# Fitting a minibinder to SKP1-like protein 1A

Let's begin with the surface we are covering. It lies toward the C-terminus of SKP1-like protein 1A from *Arabidopsis thaliana*, where helices bearing hydrophobic side chains lead through a loop into an acidic final helix with an aromatic tip.

Here is the target: MSAKKIVLKSSDGESFEVEEAVALESQTIAHMVEDDCVDNGVPLPNVTSKILAKVIEYCKRHVEAAASKAEAVEGAATSDDDLKAWDADFMKIDQATLFELILAANYLNIKNLLDLTCQTVADMIKGKTPEEIRTTFNIKNDFTPEEEEEVRRENQWAFE

And here is the starting minibinder: PSKEEEAIQNLKKNGLKLSKEKMRKLKKEKKYMSKEEYEEAKREIIEEFVELLEGLRIKPKEMREALKELKKEIR

Predicted starting complex, target first:
């Protein structure tokens, strides 16, 4: 079995050559590879080079972690804990990048990355006031007073 | 619609999927926990999802629809 490389082309024209295993972390890319639509690289029109580099970094680390677990020796390791620590460090990014990663993970159908990013946002929101959240994520408060009341009613209904 | 709005809608959708998955796992564990433990865990899952939606300023009608989906899993 040869080491197969896949070329990914970002929306802004950069090319990234990656191992096939890394590319296949994306179900979207996996479908394109299955269809033999990769002769001139896999075009990713919704993902900039900056964000694609982050996605590739994530996928590489997780492919490496899966390979290391398969080769685990007796008394090894705490590689799952190392991966969790790596993921936590990987999420130390600004909010604009986080939102773009969410969109990219959704487009590329990378479930683990999508779950990680969603949980990261949920954790960031915990314990913050609405104004702190709006400042953090640059969210405009365009609720009318009537909508504010409706949100309060929906919150109450959620636990009924 | 801005990229932020699009990301927020994806967070709503994926937050709902995550909450539903947590609820399904909780149901499978129900027989290994007390009734009080089960009800508290359910409440925590709902609370986390509500806090996400409120923090993201999801419009009330969308919030109601997402909560209806989650409450179906509670049944």
């Amino acid at each position: 079995m040869s080491a197969k490389k896949i070329v990914l082309k970002s929306s802004d024209g950069e090319s990234f050559e990656v191992e096939e295993a890394v590319a296949l972390e994306s179900q979207t890319i996996a479908h394109m590879v299955e269809d033999d639509c990769v002769d001139n690289g896999v075009p990713l029109p919704n993902v900039t080079s900056k964000i694609l580099a982050k996605v590739i970094e994530y996928c590489k680390r997780h492919v490496e972690a899966a390979a290391s677990k398969a080769e685990a020796v007796e008394g090894a390791a705490t590689s799952d804990d190392d991966l969790k620590a790596w993921d936590a460090d990987f999420m130390k990014i600004d909010q604009a990048t986080l939102f773009e990663l969410i969109l990219a993970a959704n487009y590329l159908n990378i479930k683990n990355l999508l779950d990680l990013t969603c949980q990261t946002v949920a954790d960031m929101i915990k314990g913050k006031t609405p104004e702190e959240i709006r400042t953090t994520f640059n969210i405009k408060n365009d609720f009318t007073p009537e909508e504010e009341e409706e949100v309060r009613r929906e919150n109450q209904w959620a636990f009924e | 619609p801005s990229k932020e709005e699009e990301a927020i809608q994806n967070l709503k959708k994926n937050g709902l999927k995550l909450s539903k998955e947590k609820m399904r796992k909780l149901k499978k564990e129900k027989k290994y926990m007390s009734k009080e433990e089960y009800e508290e865990a359910k409440r925590e899952i709902i609370e986390e999802f509500v806090e996400l939606l409120e923090g993201l300023r999801i419009k009330p009608k969308e919030m109601r629809e997402a909560l209806k989906e989650l409450k179906k899993e509670i049944r």

The binder has 75 residues, so any residue numbered higher belongs to the target. Binder helix 1 lies against F99, L103 and C118, helix 2 reaches N155 and F159, and helix 3 follows the target's final helix to W157. Every structure and every effect we discuss comes from computational prediction rather than measurement. We compare each mutant with the parent, meaning the best design so far.

## 1. N14F+E51I

In the starting binder, N14 rests against the target's L114 and C118, while E51 has no regular partner. With N14F+E51I in place, predicted binding is stronger than for the parent, and we carry both replacements forward.

F14 lies against C118 and Q119, and I51 finds P130. Both plausibly bury more nonpolar surface, though this mutant cannot divide the credit.

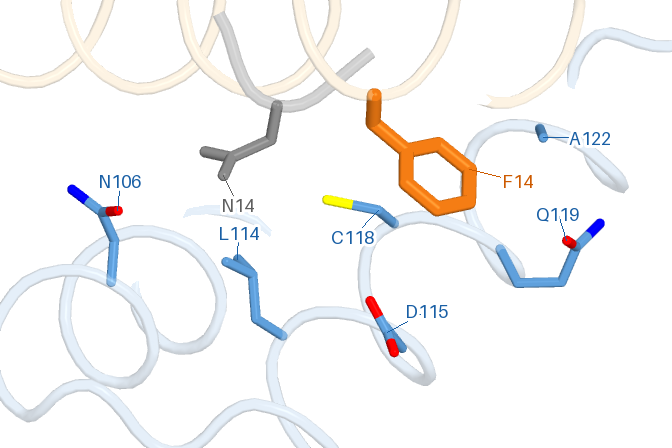
N14F, with the old side chain in gray, the new one in orange, and target residues including L114, C118 and Q119 in blue. Throughout, dashed lines are the polar contacts of just the one model drawn; a bond that most other predictions lack is treated as absent in the text.

## 2. G55V

G55, in helix 2, just grazes the target's P130, I133, R134 and I139. Predicted binding strength for G55V is far lower than for the parent.

The binder no longer has a reliable placement, so we cannot read new contacts. Glycine has only a hydrogen for a side chain, and the helix probably passes too close to the target here to admit valine.

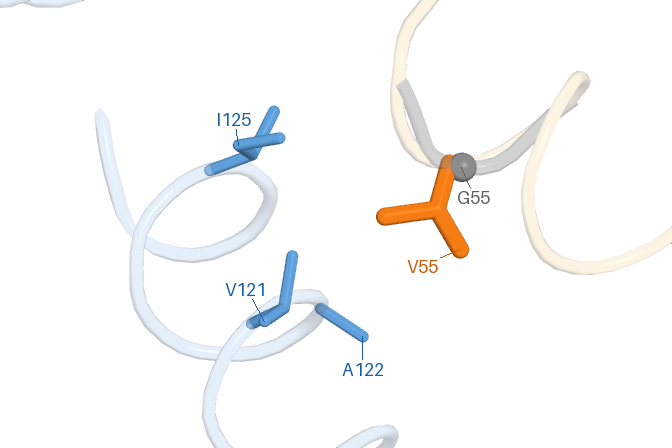
G55V, with the old binder laid onto the new pose, near target V121, A122 and I125.

## 3. K17Y+R57Y

K17 in helix 1 sits near another positive charge, the target's K111. R57, in the loop after helix 2, touches I139 and F143 and forms a salt bridge with D142. Modelled binding by K17Y+R57Y resembles that of the parent, which we keep.

Y17 hydrogen-bonds to K111 and D115. Y57 hydrogen-bonds to R134 and lies along the target's loop. These gains may simply offset the lost salt bridge.

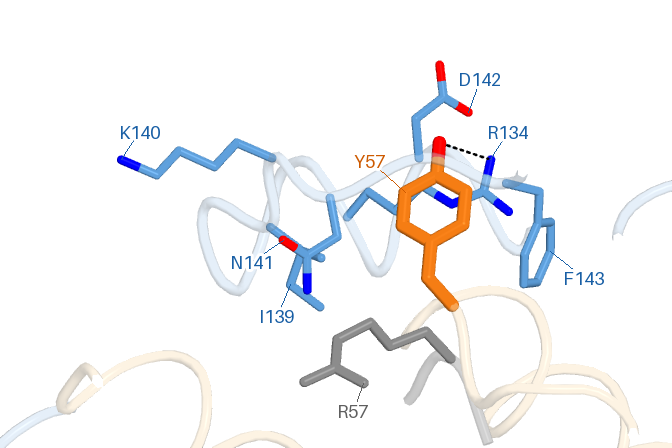
R57Y beside target R134 and the stretch from I139 to F143.

## 4. I58F

Next door in the binder's loop, I58 only brushes F143. Relative to the parent, I58F is predicted to leave complex formation unaffected, and it is not retained.

F58 makes the same marginal contact, while small gains and losses appear elsewhere. Extra bulk apparently has little to grip at this edge.

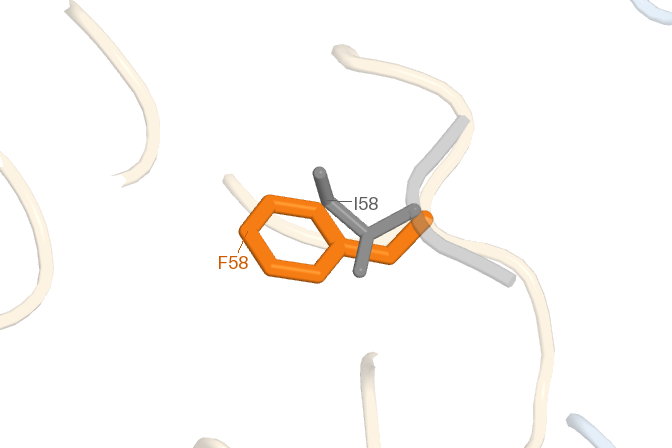
I58F, with no target residue close enough to be drawn.

## 5. I51E

Now I51, which sits against P130, returns to glutamate while F14 stays. The computed call on I51E: worse.

E51 still reaches P130, but a charged side chain is presumably a poorer partner for the nonpolar proline ring. This isolates one of the first mutant's replacements and tells us that isoleucine contributes. What F14 adds remains open.

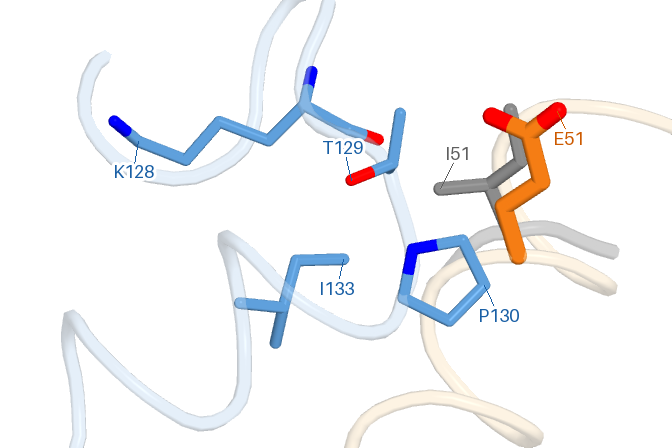
I51E beside target K128, T129, P130 and I133.

## 6. I46D+L56Y

Both positions are in helix 2: I46 leans on A158 and F159, and L56 skims I139. With I46D+L56Y in place, binding is expected to be much weaker than for the parent.

No trustworthy arrangement of the complex emerges. Aspartate may put a charge against a hydrophobic patch, or tyrosine may crowd its surroundings, and we cannot separate the two.

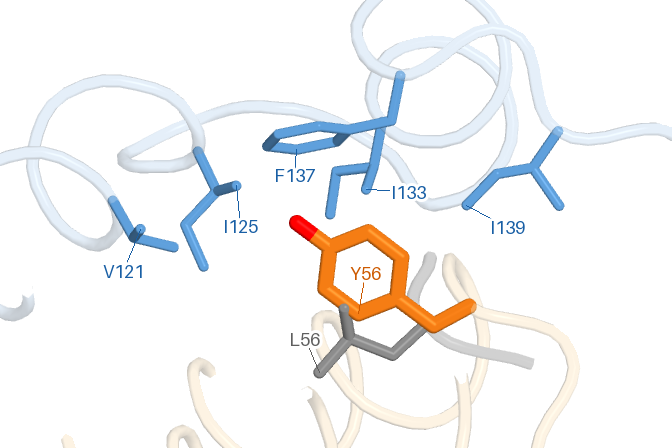
L56Y among target V121, I125, I133, F137 and I139.

## 7. F14M+R57F

F14 covers C118 and Q119, while R57 touches I139 and F143 and pairs with D142. Computed binding strength for F14M+R57F is far below the parent's.

The binder's position becomes uncertain. Phenylalanine at 57 offers neither arginine's charge nor the hydroxyl of the tyrosine tolerated earlier, so a polar group may matter there. Losing the ring at 14 could equally be responsible.

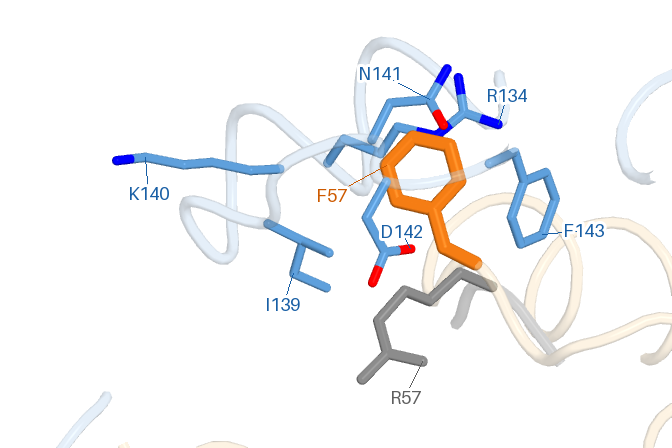
R57F near target R134, I139, D142 and F143.

## 8. A7L

Back in helix 1, the small A7 faces the target's F99 and L103. Predicted binding by A7L surpasses that of the parent, so this mutant becomes our parent.

L7 contacts F99 and I102, and the binder's L11 and L56 both pick up F137, although a little packing is lost elsewhere. Leucine probably fills hydrophobic space that alanine leaves open, and it suits a helix well.

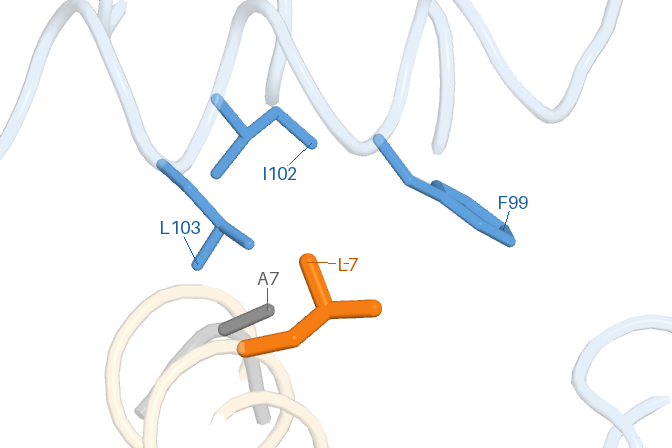
A7L against target F99, I102 and L103.

## 9. L18T+I46Y+G55Q

L18, in helix 1, is at the fringe of Q119 and A122. I46 rests on A158 and F159, and G55 lightly meets the patch around I133. Relative to the parent, L18T+I46Y+G55Q is predicted to strongly disfavor complex formation.

T18 has no consistent contact, Y46 touches W157 and F159, and Q55 meets I133 and hydrogen-bonds to the backbone of I125 and K128. Meanwhile, I51 and E54 lose P130. Glutamine may be pushing helix 2 out of place despite its new bonds, though the other replacements could share the blame.

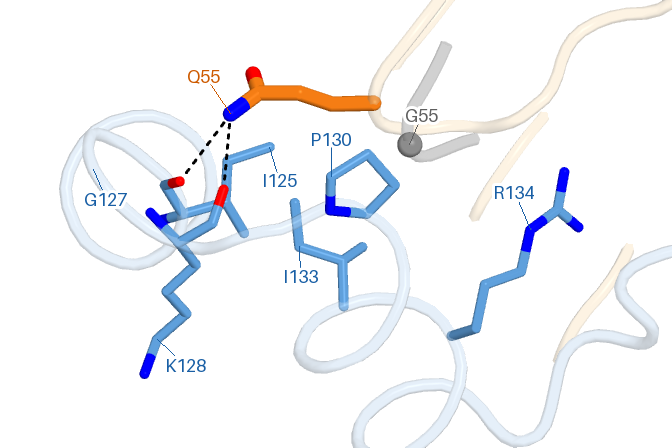
G55Q among target I125, K128, P130 and I133.

## 10. E47M+M63I

E47 in helix 2 lies against F159, and M63 in helix 3 against E154. The computed call on E47M+M63I: no real difference, so the parent stays.

M47 keeps F159, and I63 touches V151 as well as E154. The binder's E54 gives up V151, however, so packing may just be redistributed.

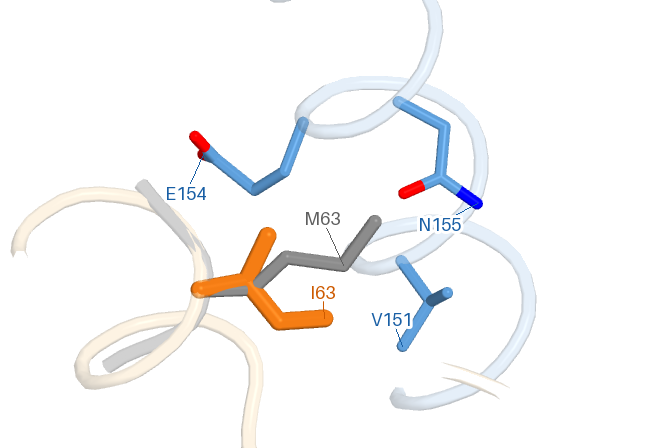
M63I beside target V151, E154 and N155.

## 11. R43L+G55Y

Along helix 2, R43 lies on F159, while G55 sits just within reach of P130, I133, R134 and I139. With R43L+G55Y in place, modelled binding is far weaker than for the parent.

There is no dependable pose to inspect. We cannot clear R43L, but valine, glutamine and tyrosine at 55 have now all accompanied large losses, which suggests a lack of room.

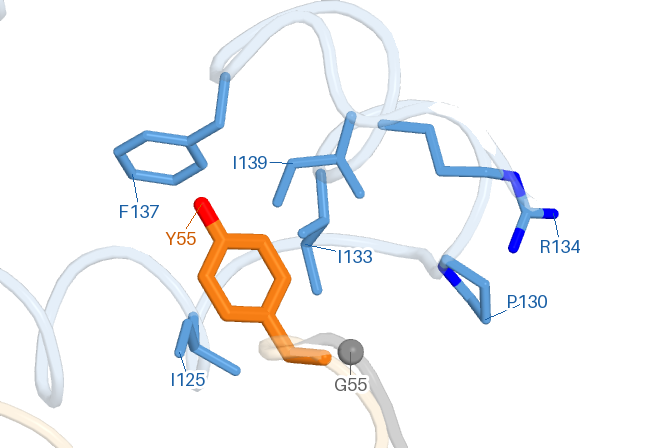
G55Y surrounded by target P130, I133, R134, F137 and I139.

## 12. E47V

This time E47, a neighbor of the target's F159, changes alone. Predicted binding strength for E47V is lower than for the parent.

V47 still touches F159, but farther away R57 loses packing against N141 and D142, and R64 against W157. Since methionine is tolerated here, lost charge is an unlikely explanation. Valine is short, branches near the backbone and is less comfortable in a helix, which may alter the fit.

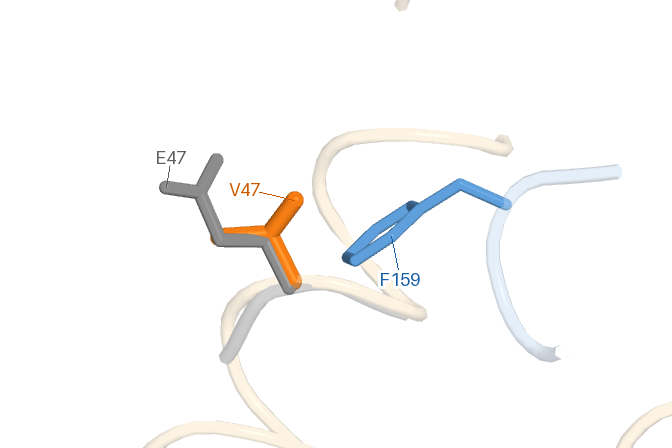
E47V next to target F159.

## 13. N10I+K17R+R43Y

In helix 1, N10 touches I102 and N106, and K17 forms a salt bridge with D115. In helix 2, R43 rests on F159. Computed binding by N10I+K17R+R43Y surpasses that of the parent, and we carry all three forward.

Those partners stay the same, and R17 also sits near K111, so the contacts alone do not explain the gain. Isoleucine may suit the nonpolar I102, and tyrosine the ring of F159, but no single replacement can claim the credit.

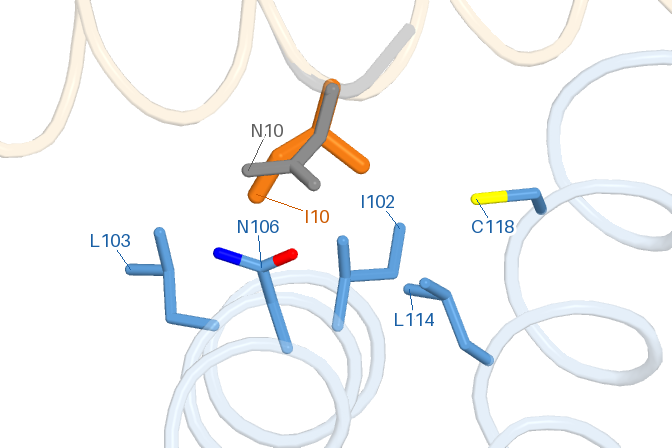
N10I near target I102, L103 and N106.

## 14. K12V+L18K+E47K

K12 in helix 1 makes no lasting contact, L18 grazes Q119, and E47 lies on F159. Relative to the parent, K12V+L18K+E47K is expected to leave complex formation about unchanged, and we keep the parent.

V12 and K18 remain peripheral, and K47 still touches F159. Glutamate, methionine and lysine all begin with an unbranched stretch of carbon, so shape may matter more than charge at 47.

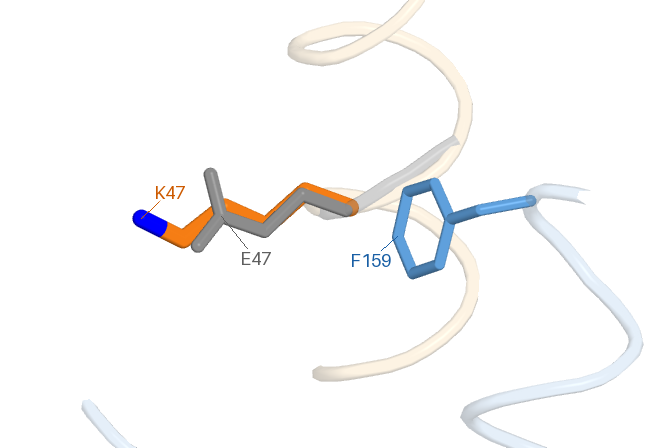
E47K next to target F159.

## 15. E4W+K71I

Early in helix 1, E4 brushes N138 and I139. In helix 3, K71 lies on W157 and hydrogen-bonds to the backbone of W157, A158 and E160. The computed call on E4W+K71I: worse.

W4 reaches F99 and I139, and I71 touches W157 and A158. Isoleucine cannot make lysine's hydrogen bonds, which is a likely cost. The bulky tryptophan may also interfere, since the binder's I8 loses I139.

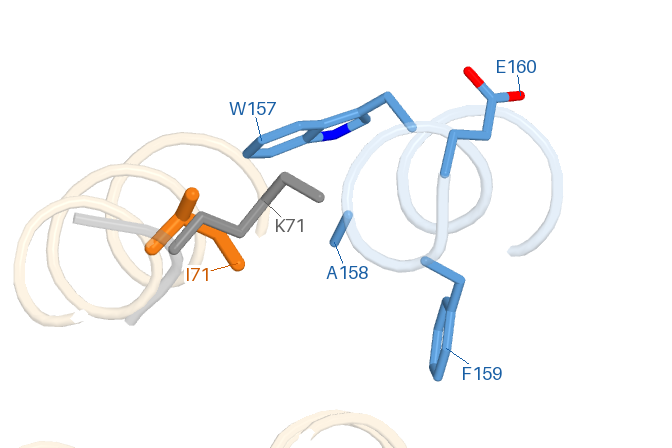
K71I beside target W157, A158, F159 and E160.

## 16. R17K+L52F

R17 pairs with D115 close to K111, and L52 in helix 2 skims I125 and I133. With R17K+L52F in place, predicted binding is weaker than for the parent.

K17 keeps the salt bridge and F52 settles against I125, but I8 loses I139 and L56 loses F137. The larger ring may disturb nearby packing, or arginine may be the better partner for D115.

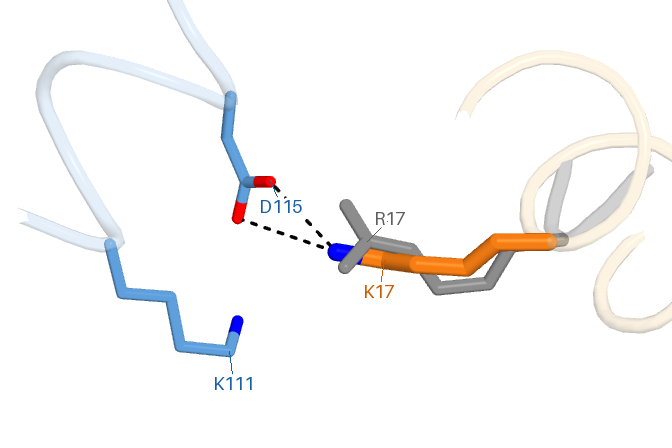
R17K near target K111 and D115.

## What this target wants

Our best design is mutant 13, which carries A7L+N10I+N14F+K17R+R43Y+E51I and is predicted to bind far better than the start.

Here is its sequence: PSKEEELIQILKKFGLRLSKEKMRKLKKEKKYMSKEEYEEAKYEIIEEFVILLEGLRIKPKEMREALKELKKEIR

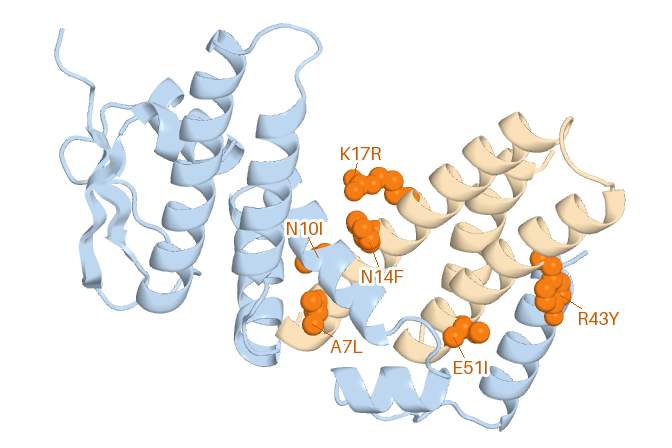
The final complex, with the target in pale blue, the binder in pale orange, and side chains that differ from the start as orange spheres.

The predictions favor a hydrophobic face on helix 1, with L7, I10, L11 and F14 covering the target from F99 to V121, and R17 pairing with D115. On helix 2, they favor I51 against P130, and Y43 and I46 around F159. Leucine at 7 and isoleucine at 51 have the cleanest support, since each is tested alone.

Polar contacts complete the favored interface: R57 with D142, K59 with E147, R64 with E154, and K71 with the backbone at the target's C-terminus.

Finally, the predictions favor keeping glycine at 55 and a long side chain, unbranched near the backbone, at 47. They argue against valine at either position and against glutamate at 51. More tentatively, because these replacements come with others, they discourage aspartate at 46, aromatic rings at 52 and 56, and purely nonpolar side chains at 57 and 71.